Target, the ATP-dependent dethiobiotin synthetase BioD from Bacillales: MSRGKGLFITATDTGVGKTVVTAGLALALQEKGYKVAVMKPVQSGNLREDPAGDGMCLKQWTRSSEPIERIVLYHFTLPVAPGVAAEKEGQVIELEQILRSYQDLAAQYDIVLVEGAGGLLVPLGRNWTVADLAKAMELPLLIVARPNLGTVNHTALTALWAKQKGLHPVGVVINGWSEELLAEDPSVAENPQWMEQLAGIPVLGKMPWLSELTTETIREASQRSIDLQPLVQIWEAI

Starting design, an 81-residue minibinder: NEEEQNKKMWMALRAAMGQELEYIAELIKKNNDEELEKLKEKLAKLKDMLEEQMKKGEYDMEAFEELWMQFEEIESEVANN

Backbone model:
Amino acid sequence: MSRGKGLFITATDTGVGKTVVTAGLALALQEKGYKVAVMKPVQSGNLREDPAGDGMCLKQWTRSSEPIERIVLYHFTLPVAPGVAAEKEGQVIELEQILRSYQDLAAQYDIVLVEGAGGLLVPLGRNWTVADLAKAMELPLLIVARPNLGTVNHTALTALWAKQKGLHPVGVVINGWSEELLAEDPSVAENPQWMEQLAGIPVLGKMPWLSELTTETIREASQRSIDLQPLVQIWEAI
Amino acid sequence: NEEEQNKKMWMALRAAMGQELEYIAELIKKNNDEELEKLKEKLAKLKDMLEEQMKKGEYDMEAFEELWMQFEEIESEVANN
Repeated sequence: MSRGKGLFITATDTGVGKTVVTAGLALALQEKGYKVAVMKPVQSGNLREDPAGDGMCLKQWTRSSEPIERIVLYHFTLPVAPGVAAEKEGQVIELEQILRSYQDLAAQYDIVLVEGAGGLLVPLGRNWTVADLAKAMELPLLIVARPNLGTVNHTALTALWAKQKGLHPVGVVINGWSEELLAEDPSVAENPQWMEQLAGIPVLGKMPWLSELTTETIREASQRSIDLQPLVQIWEAI
Repeated sequence: NEEEQNKKMWMALRAAMGQELEYIAELIKKNNDEELEKLKEKLAKLKDMLEEQMKKGEYDMEAFEELWMQFEEIESEVANN
């Protein structure tokens, strides 16, 4: 059975804006006529119903008609790695349940965007991580990166390690781009080219810093800033 | 080849740790925070451990993943400060 057209979104580190970029991708693809689903299968630090949580932000910003339970499958209040939270709360995160839920969405939507929890090494259980989930889903991997100091090395590290583990990194989206950062550190202007060179994958766009996060501000920024063509080409080759 | 790719990853992790130390130093200049000082020291020690392994010429990926995991924990604590 076809797994459909999907994308796994990871980040170089915490707080780089994975959720904003995921919503932006969904909105930009919707503007091109695709029926897009979003998932945040595992969430810690917020219950799935919490409007400040990533899942509810995805639902609200992308105007998803799916109930939150289809977006966030596992939730924990403890603000620690989901595998740690699950163990402390006596729960087990089941890979097969996530895969089945993805497949159900993929049967109903043209594209399914799956937001990871933190970075690739984040534990989901005693013996498995976000990287193992991404590998089991067999999706191309998008890396969300910050624009400033350290990002070139983090991006290269993430991409090279992912490739070694059999994951398929296909692009980078930089989030939080601003003229203020360029004025403070002119080398920031060079970072996209160095990322491409060292990571061996293209930078698909530079999302601007947004002072207000709404469906409309995210949609406008993503349409202007992200080149979807490389992703579309990957999906059409399937 | 695989050995050359392992070297590249070790070098990238070393560079990432170095740049994070610079970032923490910039944060300390803006807000002299005792917890940030402790995190900077912890990261410096972690980077020393990485460099000692690299001196041996051994690019063991199990050791690499352990160092990277500890680095990510420090980064998370810095971000939450």

In the starting model, binder helices 1 and 3 lay against a target helix presenting Asn153, His154, Leu157, Leu160, Trp161, Gln164 and Lys165. The binder's Met9, Leu13, Phe64 and Trp68 covered the nonpolar surface around target Leu157 and Trp161, with polar contacts at its margins and target loops alongside. All structures and binding effects described here were predicted computationally, not measured in a laboratory. Each mutant was made from, and compared with, the best design up to that point, termed the template.

Asp60Thr, in a binder loop, lowered predicted affinity. Asp60 had no persistent contact with the target, and the mutant could not be placed reliably, so contacts did not explain the loss. Aspartate often stabilizes turns, and an effect on the loop leading into helix 3 was one possibility.

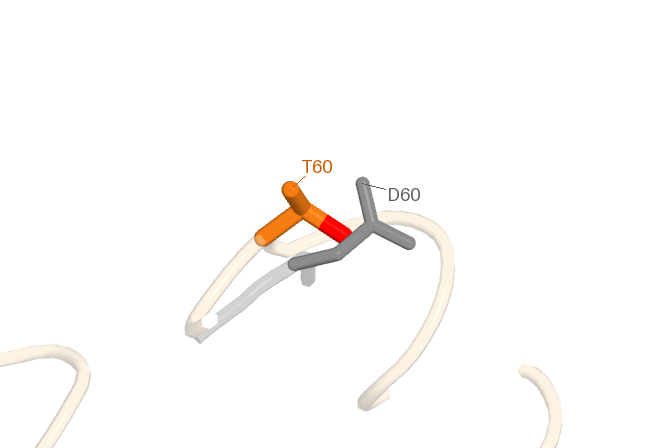
Close-up of binder edit Asp60Thr, with the old side chain in gray and the new in orange; target residues, otherwise blue, were too distant to be drawn. Only one of the repeated predictions is pictured each time, with dashes for its possible hydrogen bonds; the text goes by what most predictions agree on, which may be fewer bonds.

Glu75Gln, in helix 3, left computed binding essentially unchanged. The glutamate had hydrogen-bonded to target His154 while lying near the like-charged Asp13, whereas the neutral glutamine only grazed both. Relief of the repulsion may have offset the loss of the hydrogen bond.

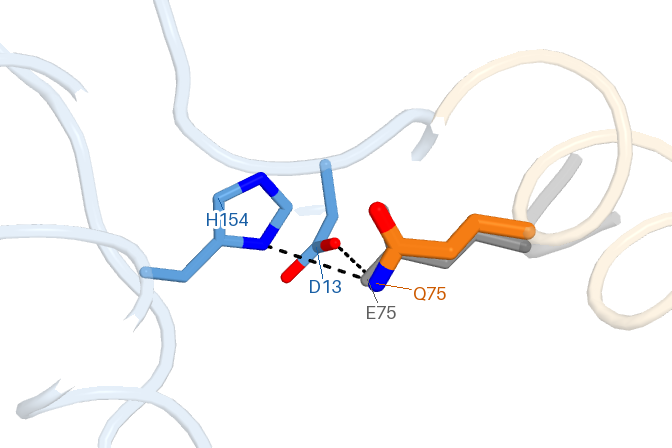
Glu75Gln with target Asp13 and His154.

Predicted affinity fell sharply with Phe64Tyr, also in helix 3. Phe64 had rested against target Leu157 and Trp161, and with tyrosine the binding mode became uncertain. The two side chains differ only by a hydroxyl, which suggested that this hydrophobic patch offered a polar group either no room or no partner.

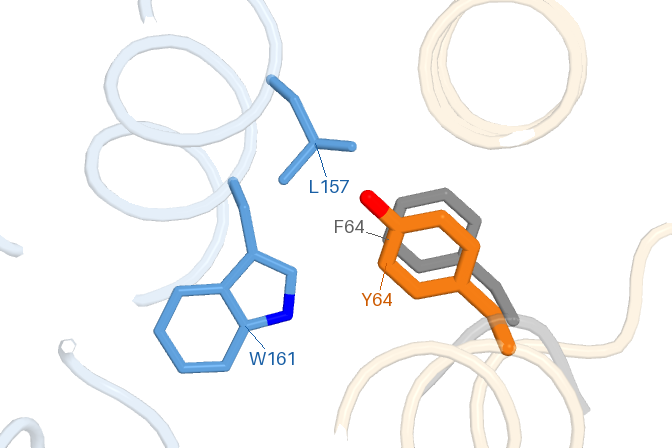
Phe64Tyr beside target Leu157 and Trp161.

The Ser76Asn mutant, edited near the end of helix 3, had about the same predicted affinity as the template. Asparagine settled against target Thr14, which serine had only brushed, but binder Ala15 lost its packing with target Asn153. The edit was not kept.

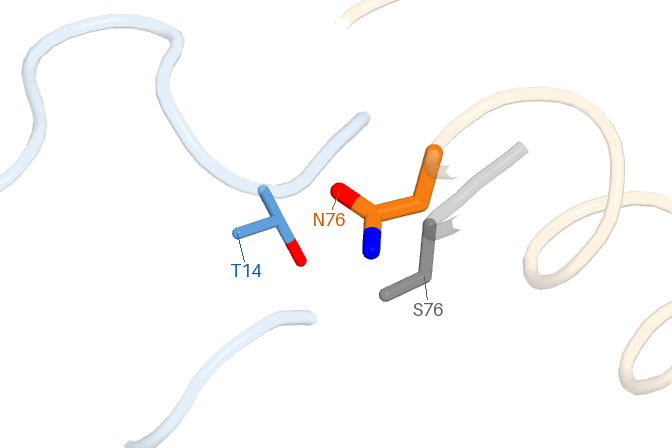
Ser76Asn and target Thr14.

Computed binding went down with Glu65Asp in helix 3. Glu65 had lain against target Trp161, hydrogen-bonded to it and formed a salt bridge with Lys165; the mutant gave no dependable model of the complex. Aspartate keeps the charge but is one methylene shorter, so it may have been unable to reach these partners.

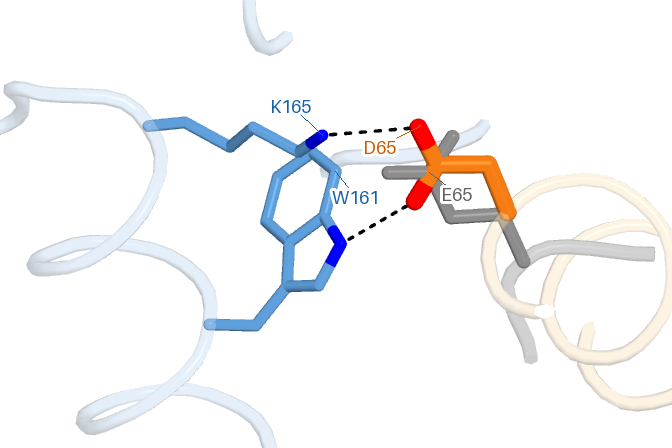
Glu65Asp with target Trp161 and Lys165.

Ser76Tyr was expected to enhance affinity greatly, and this mutant became the template. Where serine had scarcely reached target Thr14, tyrosine nestled among Val80, Ala81, Pro82, Ala117, Gly118 and Val122 and hydrogen-bonded to Ser44. An aromatic ring with a polar tip appeared to suit this largely nonpolar pocket, which the smaller asparagine had not engaged. The wider interface also shifted. Binder Glu72 gained packing with target Gly119 and Leu121, as did binder Met9 with Leu157, while binder Ala15 lost its contact with Asn153 and binder Gln19 those with Gly150 and Asn153.

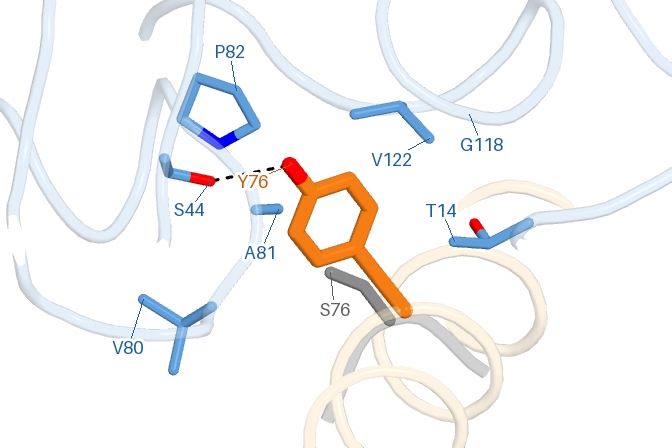
Ser76Tyr, with the old binder superposed on the new pose, among target Thr14, Ser44, Val80, Ala81, Pro82, Gly118 and Val122.

With Glu65Met, predicted affinity was much lower than that of the new template. Methionine lay against target Leu121 and Trp161 but supplied neither the hydrogen bond to Trp161 nor the salt bridge to Lys165. Among other rearrangements, binder Asn6 lost its hydrogen bond to target Gln164, and binder Phe64 its packing with Trp161. Nonpolar contact apparently could not substitute for the carboxylate.

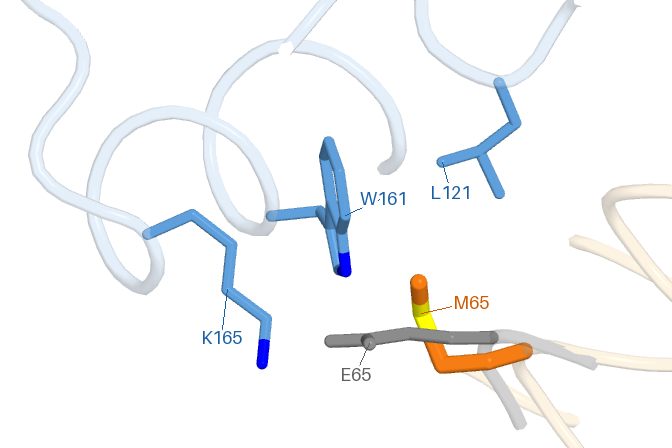
Glu65Met near target Leu121, Trp161 and Lys165.

Predicted affinity rose with Glu73Ile in helix 3, and the edit was carried forward alongside Ser76Tyr. Glutamate had contacted target Pro123; isoleucine kept that contact and extended it to Val84. Both partners are nonpolar, so a branched hydrocarbon side chain probably matched them better than a charged one. Binder Glu75 also came to rest against target Asp13.

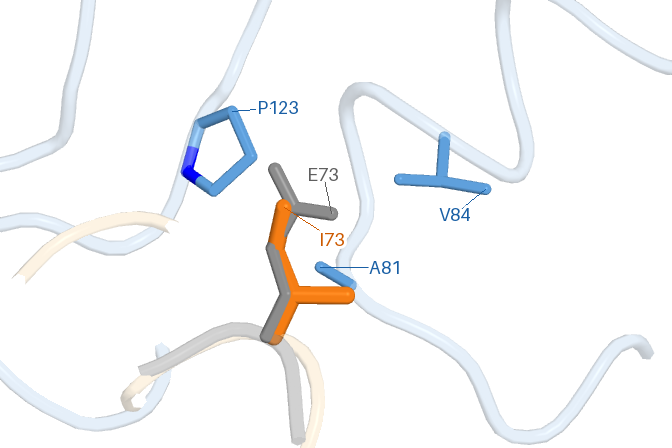
Glu73Ile with target Ala81, Val84 and Pro123.

Ile73Ser, at the same position, was expected to reduce affinity. Serine gave up the packing against target Val84 and Pro123 and made only glancing contact with Ala81 and Pro123. This suggested that the benefit of isoleucine depended on its nonpolar bulk, and not simply on removal of the glutamate charge.

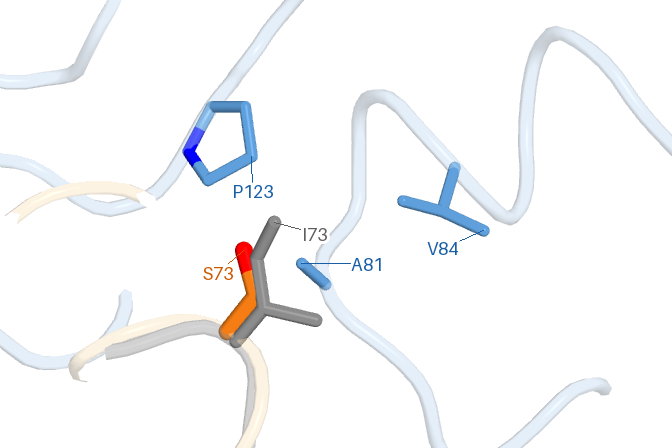
Ile73Ser beside target Ala81, Val84 and Pro123.

Glu65Thr sent computed binding steeply down. Threonine still hydrogen-bonded to target Trp161 and touched Leu121, but the packing with Trp161 and the salt bridge to Lys165 were gone. Along helix 3, binder Met69 and Ile73 lost contact with target Pro123 and Val84, respectively, although binder Glu72 gained hydrogen bonds to the target backbone. Together with the aspartate and methionine mutants, this implied that position 65 needed both the length and the charge of glutamate.

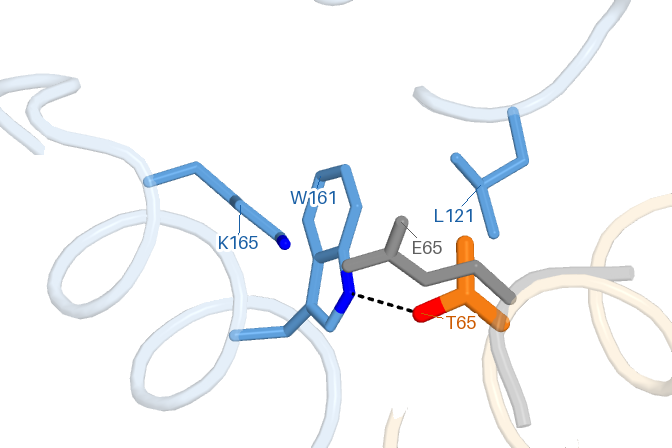
Glu65Thr with target Leu121, Trp161 and Lys165.

Ala63Val, early in helix 3, made no appreciable difference to predicted affinity. Neither residue maintained contact with the target, so the added nonpolar bulk presumably had nothing to cover at the interface.

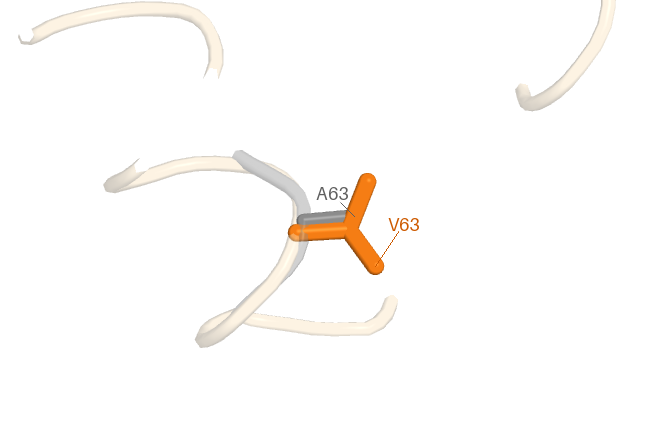
Ala63Val, with no target residue near enough to be shown.

Computed binding also held steady with Asn80Tyr, at the end of helix 3. Tyrosine preserved the contact with target Pro79, added packing against Gly45 and hydrogen-bonded to the backbone of Ser44. Why these additions brought no gain was not evident from the contacts, and the template kept Asn80.

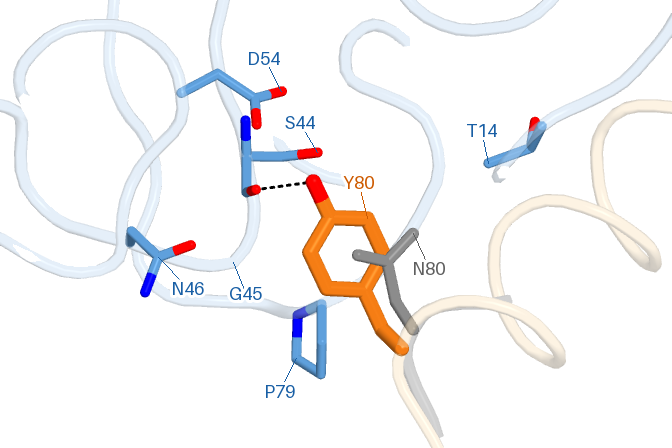
Asn80Tyr among target Thr14, Ser44, Gly45, Asn46, Asp54 and Pro79.

For the neighbouring edit, Ala79Gly, predicted affinity was similar to that of the template. Removing the methyl group left only a marginal contact with target Thr14, and binder Ile73 no longer packed against target Val84. Neither contact therefore seemed decisive in itself.

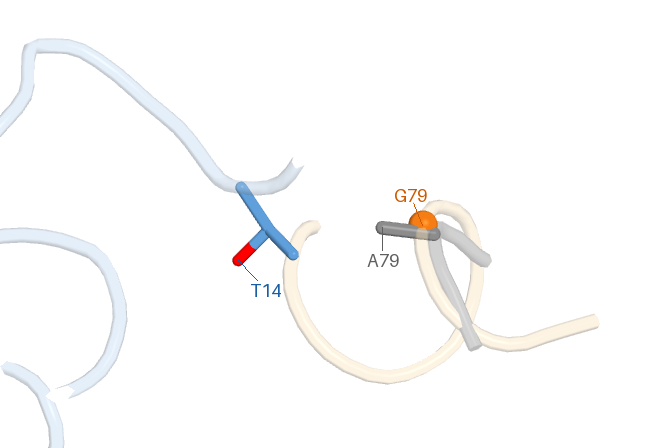
Ala79Gly next to target Thr14.

Glu75Gln, repeated on the Ser76Tyr/Glu73Ile template, again had little effect on computed binding. Here the glutamate lay against target Asp13 despite their shared charge, while glutamine only skimmed Asp13, Thr14 and His154. Any benefit of removing the charge may have been balanced by the looser contact.

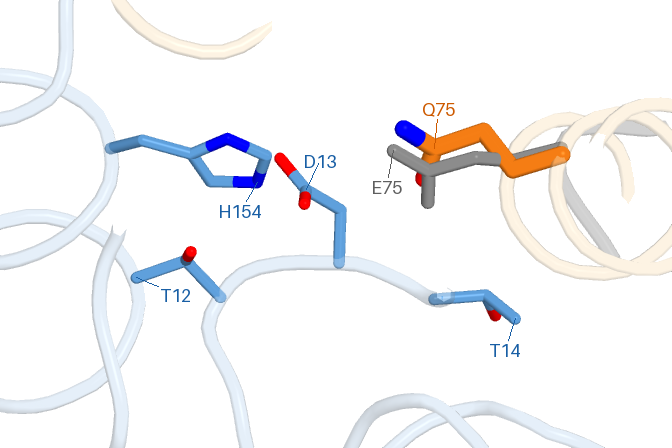
Glu75Gln with target Thr12, Asp13, Thr14 and His154.

Asn6Asp, near the start of helix 1, was expected to reduce affinity substantially. Asn6 had hydrogen-bonded to target Gln164, and the mutant's position on the target could not be established. Aspartate is nearly the same size as asparagine, but its side chain is charged and cannot donate a hydrogen bond; either difference could have been responsible.

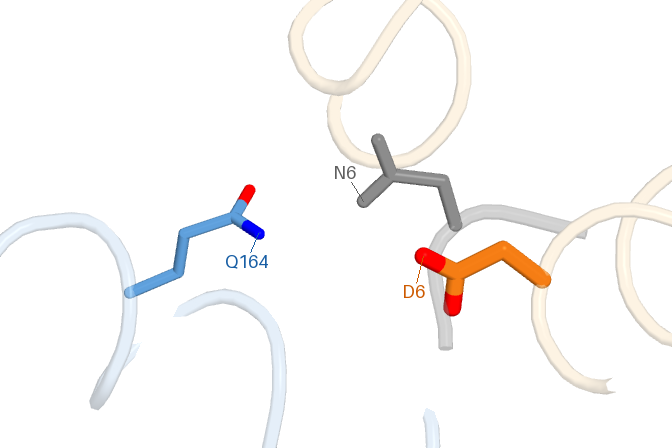
Asn6Asp beside target Gln164, with the mutant superposed on the earlier design's pose.

Computed binding went up with Ala16Val in helix 1, and the edit was added to the template. Like alanine, valine sat against target His154, which its extra methyl groups may have covered more fully. On helix 3, binder Glu75 gained packing and hydrogen bonds with target Thr14, including to its backbone, so part of the improvement may have been indirect.

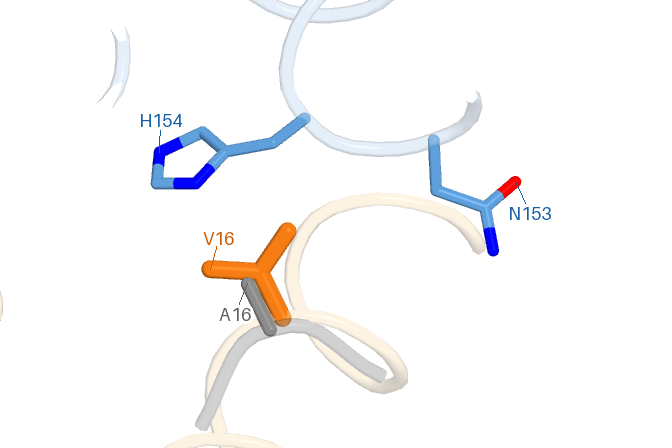
Ala16Val with target Asn153 and His154.

Predicted affinity was largely unaffected by Asn80Gly, which was not adopted. Glycine retained little of the contact that asparagine had made with target Pro79. As tyrosine had also been neutral here, this penultimate position appeared to contribute little, whatever the size of its side chain.

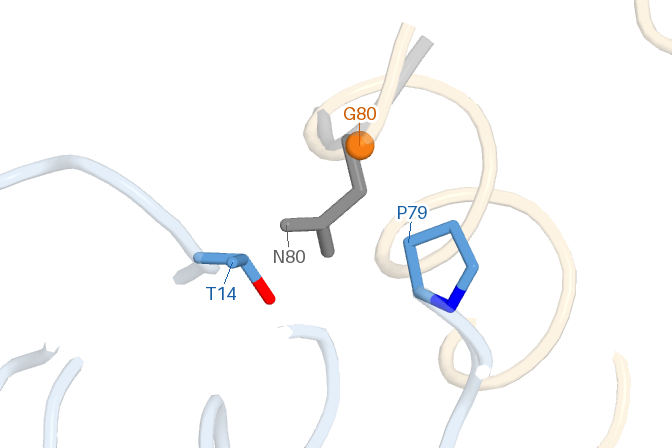
Asn80Gly near target Thr14 and Pro79.

The best design overall was Ala16Val/Glu73Ile/Ser76Tyr, which had a confidently modelled interface and a much higher predicted affinity than the starting design. Its sequence was: NEEEQNKKMWMALRAVMGQELEYIAELIKKNNDEELEKLKEKLAKLKDMLEEQMKKGEYDMEAFEELWMQFEIIEYEVANN

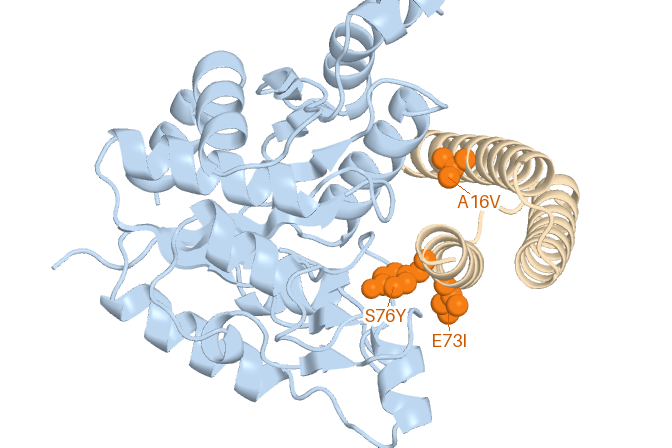
The whole final complex, with the target in pale blue, the binder in pale orange and the side chains changed by Ala16Val/Glu73Ile/Ser76Tyr as orange spheres.

Taken together, the predictions favored a binder that covered the target helix around Leu157 and Trp161 while reaching into the pocket lined by Val80, Ala81, Pro82, Gly118 and Val122. That pocket was best served by tyrosine at binder position 76, with a ring for packing and a hydroxyl for target Ser44. Branched nonpolar side chains were preferred at binder position 73, against target Val84 and Pro123, and at position 16, against His154. Along the target helix, the models favored keeping binder Phe64 for hydrophobic contact, Glu65 as a long acidic partner for target Trp161 and Lys165, and binder Asn6 as a neutral amide facing Gln164. Binder Met9, Leu13, Trp68 and Met69 added nonpolar packing but were not varied.

The predictions disfavored a hydroxyl on the ring at binder position 64, a shorter or uncharged side chain at 65, a small polar residue at 73, an acid at 6, and threonine in place of the loop aspartate at 60. The edits tried at positions 63, 75, 79 and 80 offered no clear gain in computed binding, even where they added contacts or removed a like-charge pairing.